Student: The target is a DUF5615 domain-containing protein: MKFKIDENLPFILKKLIEKEGNFEVDSVYYEGLAGITDIRLLEVCFKEKRILITLDTDFITTDQSHYGIIILRSRKQGKNAIRALFTDFLNNFTLEESKKKITIIEPTQIRIRND

The starting nanobody, numbered sequentially along its chain, is: EVQLVESGGGLVQPGGSLRLSCAASGRLPSNTDKAWYRQAPGKGRELVAGIALGDRTKYADSVKGRFTISRDNAKNTLYLQMNSLRPEDTAVYYCAASNFITIIGLPFDEEDMDYWGQGTLVTVSS

Tutor: All structures and binding effects here are computed predictions, not measurements.

Student: Relative to the starting template, is the T102Y mutant a tighter or a looser binder?

Tutor: Looser, by prediction. Thr102, in the binder's CDR3 loop, rests against the target's Arg111. With tyrosine there, no reliable bound arrangement emerges. The ring may be hard to accommodate, but there are no new contacts to confirm that.

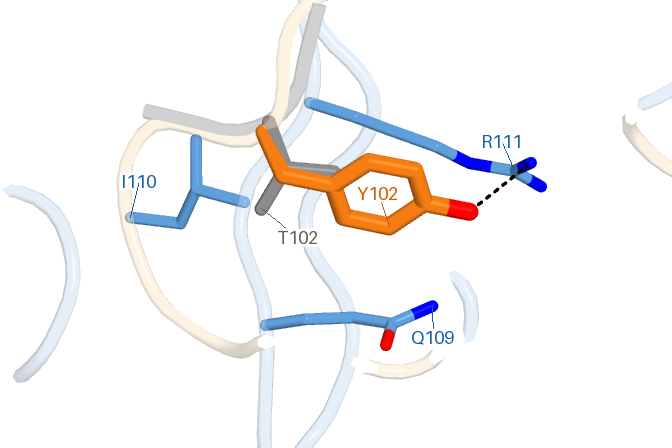
T102Y, with the old side chain in gray, the new one in orange, and target residues Gln109, Ile110 and Arg111 in blue. The close-ups each come from a single predicted structure, whose polar contacts are dashed; only those that persist from model to model count as bonds in the text.

Student: After I101F, does the nanobody bind more or less avidly?

Tutor: Apparently neither; predicted binding looks unchanged. Ile101 in CDR3 makes a backbone-to-backbone hydrogen bond with target Ile112 and touches target Asn114. Phenylalanine keeps both and also leans on Ile112. Elsewhere, binder Ser98 gains a hydrogen bond to target Arg111, while binder Asp112 comes near the similarly charged target Glu106. These changes may offset one another, and the template keeps isoleucine.

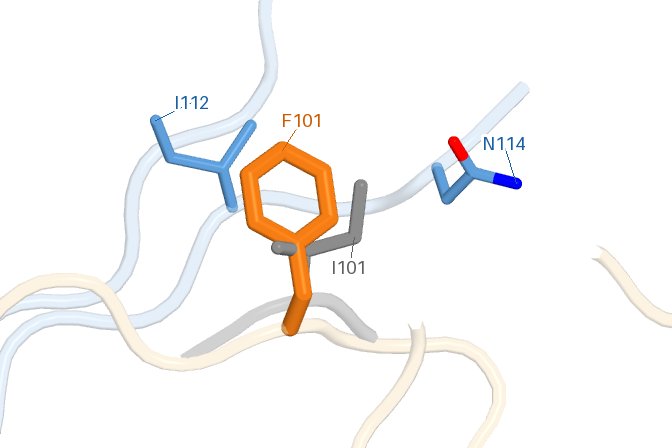
I101F beside target residues Ile112 and Asn114.

Student: How would binding shift if the binder took on T32F?

Tutor: It would be expected to weaken. Thr32, in CDR1, only grazes target Asn114, and the phenylalanine mutant cannot be placed on the target with confidence. So faint a contact does not explain the loss, though a large ring might disturb the binder's own loops.

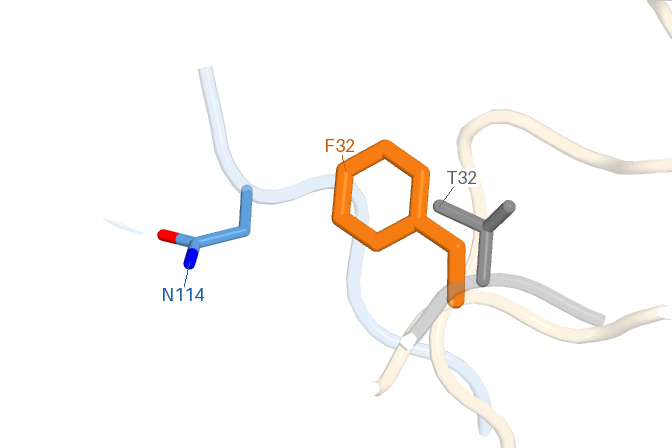
T32F with target residue Asn114.

Student: Does the G105L replacement tend to improve or spoil binding?

Tutor: It tends to spoil it in the predictions. Gly105 in CDR3 just brushes target Thr108 and Gln109, and leucine leaves no dependable complex to inspect. Glycine permits backbone turns that other residues find costly, so the loop may need that freedom, or may lack room for a side chain.

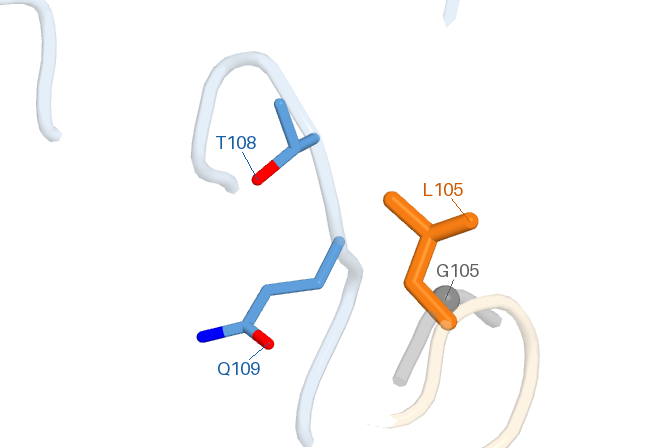
G105L near target residues Thr108 and Gln109.

Student: What is the expected binding outcome of I104F?

Tutor: Probably unchanged binding. The binder's Ile104, in CDR3, lies against target Asn92 and Ile110 and pairs its backbone with that of Ile110. Phenylalanine retains both Ile110 interactions but trades Asn92 for target Thr108 and Gln109, while binder Ile103 also settles against Ile110. The preserved backbone bond may matter more than which neighbors the side chain touches. The replacement is not carried forward.

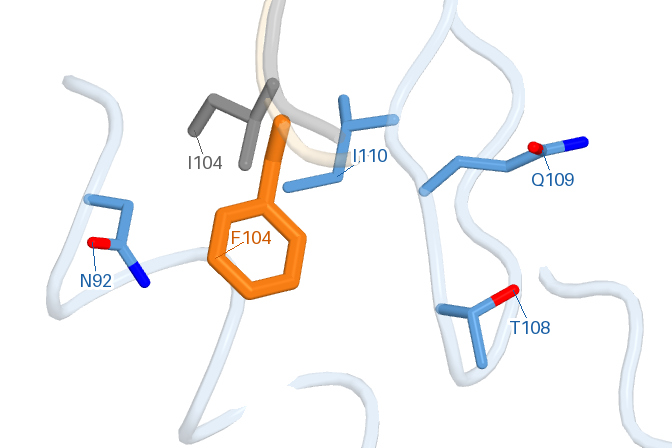
I104F among target residues Asn92, Thr108, Gln109 and Ile110.

Student: Is the F100E mutant an improvement over the template?

Tutor: No, it is a predicted step backward. Phe100 in CDR3 nestles among the target's Ile60, Ile104, Arg111, Ile112 and Arg113. With glutamate, the binder has no convincing position on the target. The arginines might seem to invite an acid, but the isoleucines make this a greasy site, probably better suited to a ring than to a charge that must shed water.

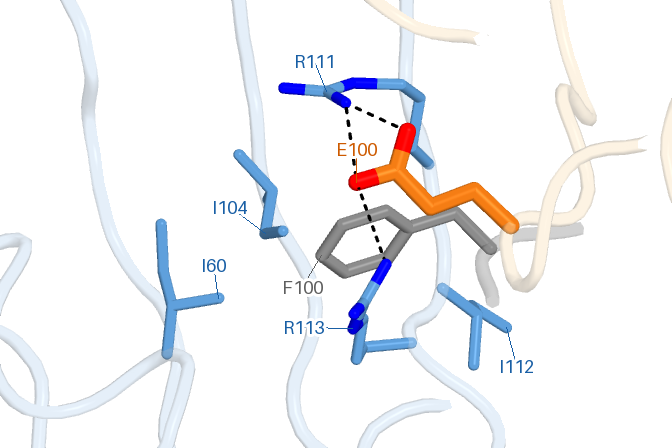
F100E with target residues Ile60, Ile104, Arg111, Ile112 and Arg113.

Student: Compared with the template, does N99R bind more tightly or more loosely?

Tutor: More tightly, as modelled. Asn99 in CDR3 shares a backbone hydrogen bond with target Asn114. Arginine gives that up, forms a salt bridge with target Asp63 and lies along target Arg113, despite their like charges. Binder Phe100 also gains contact with target Ile102, and binder Ile104 with target Phe93. The bridge and added packing plausibly outweigh the repulsion. This mutant becomes the template.

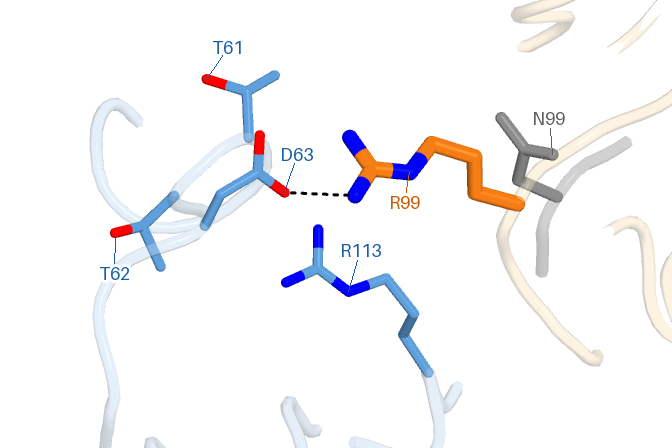
N99R with target residues Thr61, Thr62, Asp63 and Arg113.

Student: With D112Y, is the target bound more or less avidly?

Tutor: More avidly, the prediction suggests. The binder's Asp112, in CDR3, forms a salt bridge with target Arg111. Tyrosine instead packs against the target's Ile60, Ile104 and Arg111 and hydrogen bonds to its Arg73 and Glu106. A ring with a polar tip seems to suit this border between oily and charged residues. Binder Thr102 loses its packing against Arg111, but binder Asp109 takes over the bridge to that arginine, and binder Glu111 forms another with Arg73. The template now carries N99R/D112Y.

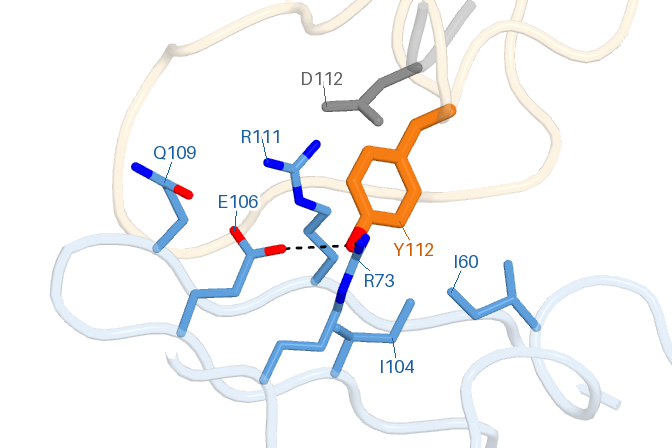
D112Y amid target residues Ile60, Arg73, Ile104, Glu106, Gln109 and Arg111.

Student: How would binding shift with R99Y?

Tutor: It is predicted to weaken sharply. Tyrosine still lies against target Arg113 and removes the like-charge pairing there, but the salt bridge to target Asp63 disappears. That suggests the attraction to Asp63 is worth more than relief from the repulsion.

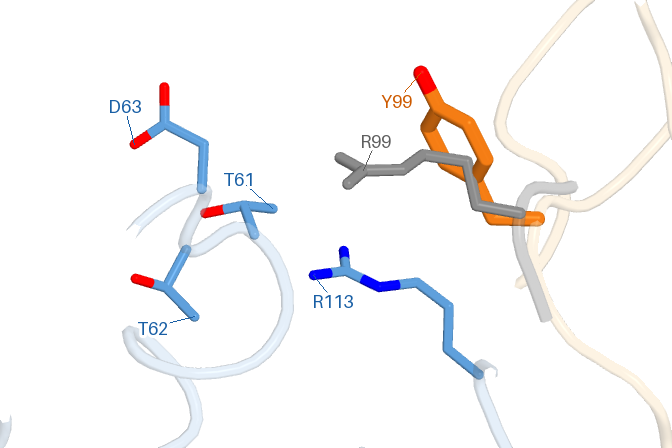
R99Y beside target residues Thr61, Thr62, Asp63 and Arg113.

Student: Does I101L tend to help or harm binding?

Tutor: It seems to do neither in the predictions. Leucine, like isoleucine, touches target Ile112 and bonds to its backbone. Taken with I101F, this implies that the position tolerates different hydrophobic shapes while the main chain stays paired. Ile101 remains in the template.

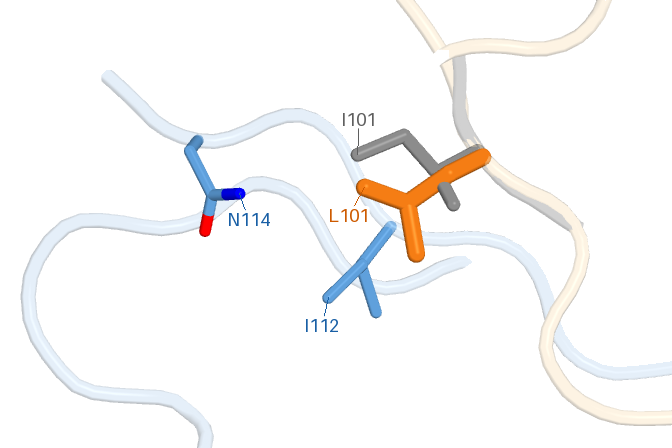
I101L with target residues Ile112 and Asn114.

Student: What outcome is expected from T102Y on the present template?

Tutor: Diminished binding is again the prediction, although this time there is a complex to examine. Thr102 now only skims target Ile110 and Arg111. Tyrosine presses against Arg111, but binder Asp109 loses its salt bridge to that residue. The new contact may come at the price of a more useful one.

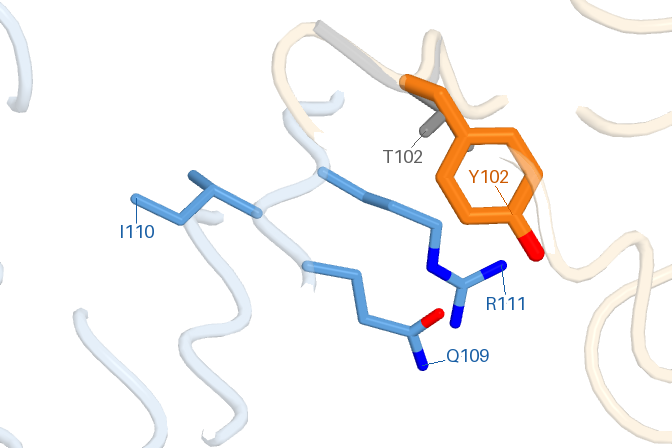
T102Y near target residues Gln109, Ile110 and Arg111.

Student: Is F100M an improvement on the template?

Tutor: No, computed binding takes a large step backward. Phe100 contacts the target's Ile60, Ile102, Ile104, Arg111, Ile112 and Arg113, of which methionine keeps only Ile104 and Arg113. Binder Tyr112 also loses touch with target Ile104. Being hydrophobic is apparently not enough: the broad, rigid ring probably fills the site and helps seat the tyrosine.

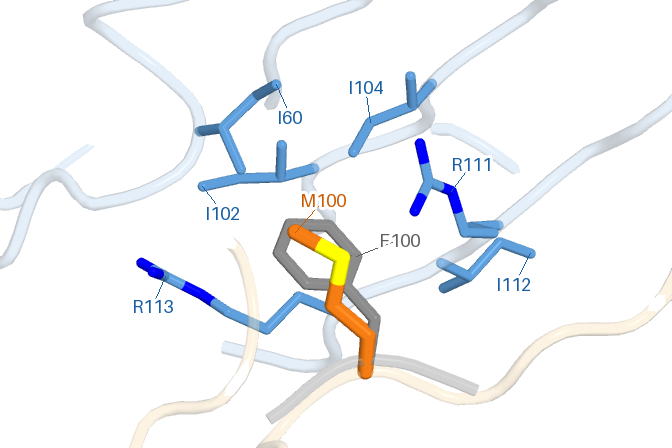
F100M among target residues Ile60, Ile102, Ile104, Arg111, Ile112 and Arg113.

Student: Relative to the template, is Y112E tighter or looser?

Tutor: Neither; predicted affinity is about the same. Glutamate gives up tyrosine's contacts with target Ile60, Ile104 and Arg73, and faces target Glu106 as a like charge. The salt bridges from binder Asp109 and Glu111 also go. In return, glutamate forms its own bridge with target Arg111 while still lying against it, and hydrogen bonds to target Gln109. Binder Thr102 regains its packing on Arg111 too. A ring therefore seems optional, and what the earlier aspartate lacks may be reach. The template keeps Tyr112.

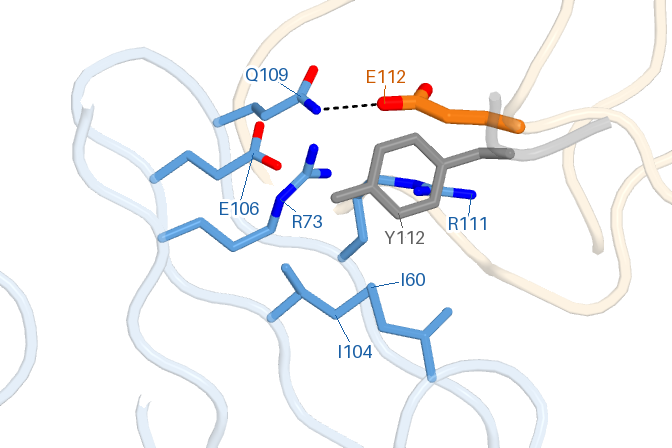
Y112E with target residues Ile60, Arg73, Ile104, Glu106, Gln109 and Arg111.

Student: After R99F, does the nanobody bind more or less avidly?

Tutor: Far less avidly, by prediction. Like tyrosine, phenylalanine keeps contact with target Arg113 but cannot form the bridge to target Asp63. Binder Phe100 also slips off target Ile102, and binder Ile104 shifts from target Phe93 to Asn92. An aromatic ring appears to be a poor substitute for the positive charge.

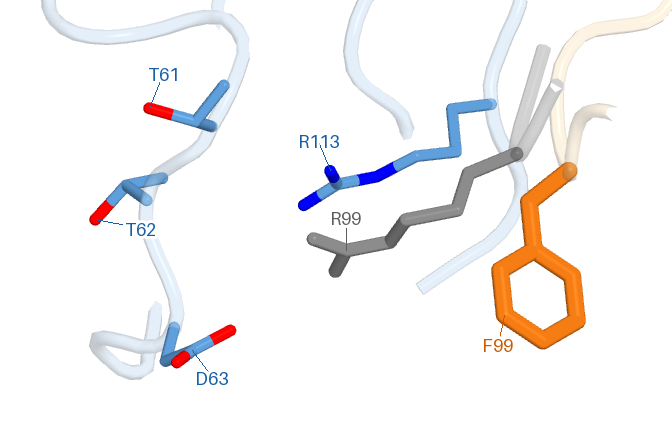
R99F near target residues Thr61, Thr62, Asp63 and Arg113.

Student: How would binding change if the template took on R99G?

Tutor: Modelled binding would likely weaken, though less than with either ring. Glycine loses the bridge to target Asp63 and hardly reaches target Arg113. Since all three replacements lose that bridge, the aromatics probably pay an extra penalty, perhaps for their rigid bulk, which the contacts do not establish.

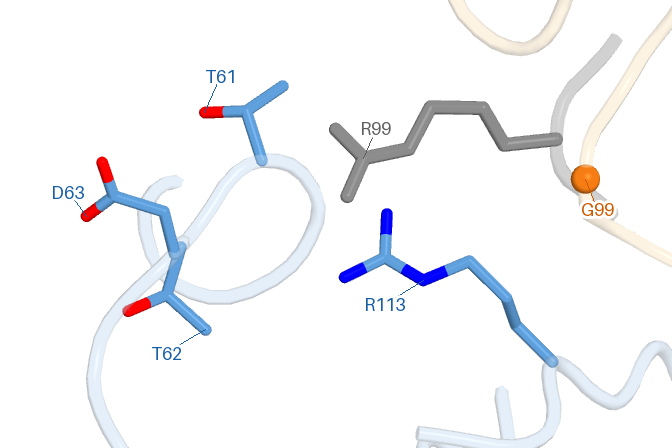
R99G with target residues Thr61, Thr62, Asp63 and Arg113.

Student: Does P107S tend to improve or spoil binding?

Tutor: It is predicted to improve it greatly. Pro107 in CDR3 rests against target Gln109 and Arg111, whereas serine hydrogen bonds to both. The backbone of binder Leu106 gains a hydrogen bond to Gln109 as well. Serine supplies a hydroxyl and lifts proline's backbone restriction, which may let the loop meet these polar residues more closely. The replacement joins the template.

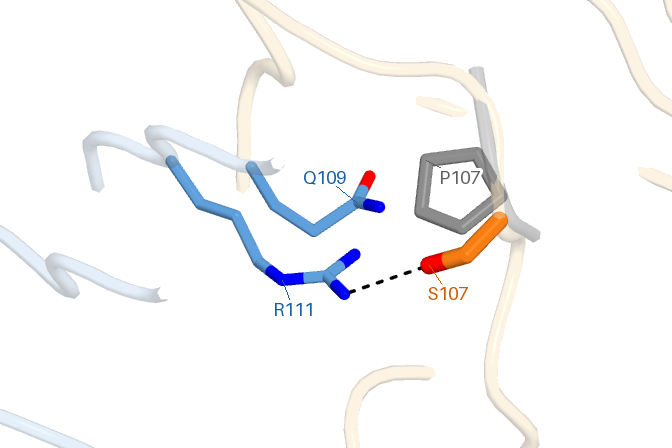
P107S beside target residues Gln109 and Arg111.

Student: Which design ranks best overall?

Tutor: The N99R/P107S/D112Y mutant, which has a confidently modelled interface and is predicted to bind far better than the start. Its sequence is: EVQLVESGGGLVQPGGSLRLSCAASGRLPSNTDKAWYRQAPGKGRELVAGIALGDRTKYADSVKGRFTISRDNAKNTLYLQMNSLRPEDTAVYYCAASRFITIIGLSFDEEYMDYWGQGTLVTVSS

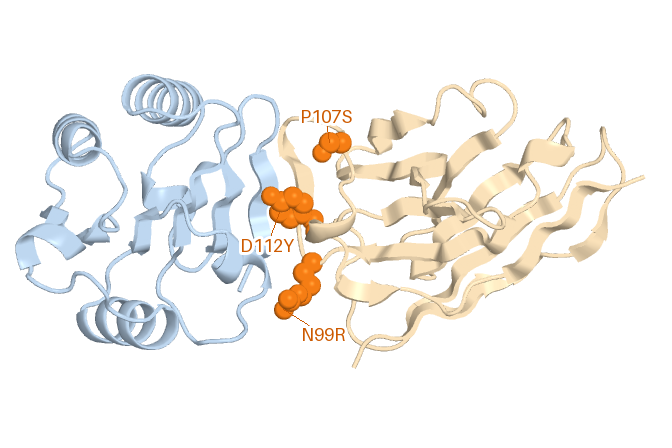
The whole final complex, with the target in pale blue, the binder in pale orange and the N99R/P107S/D112Y side chains as orange spheres.

Student: What does this target want from a binder?

Tutor: The predictions favor a CDR3 that pairs its backbone with a target strand, binder position 101 bonding to target Ile112, and positions 103 and 104 to target Ile110. Hydrophobic side chains suit these positions, with some latitude in shape at 101 and 104. Binder position 100 is more demanding, and favors phenylalanine against the target's cluster of isoleucines.

Around that core, they favor polar partners for the target's polar residues: arginine at binder position 99 for target Asp63, serine at 107 for target Gln109 and Arg111, and acids at 109 and 111 for target Arg111 and Arg73, respectively. At binder position 112, tyrosine ranks above aspartate, and glutamate does about as well as tyrosine through different contacts.

On the binder, they argue against glutamate or methionine at 100, glycine and especially aromatic rings at 99, and the added bulk of phenylalanine at 32, tyrosine at 102 or leucine at 105.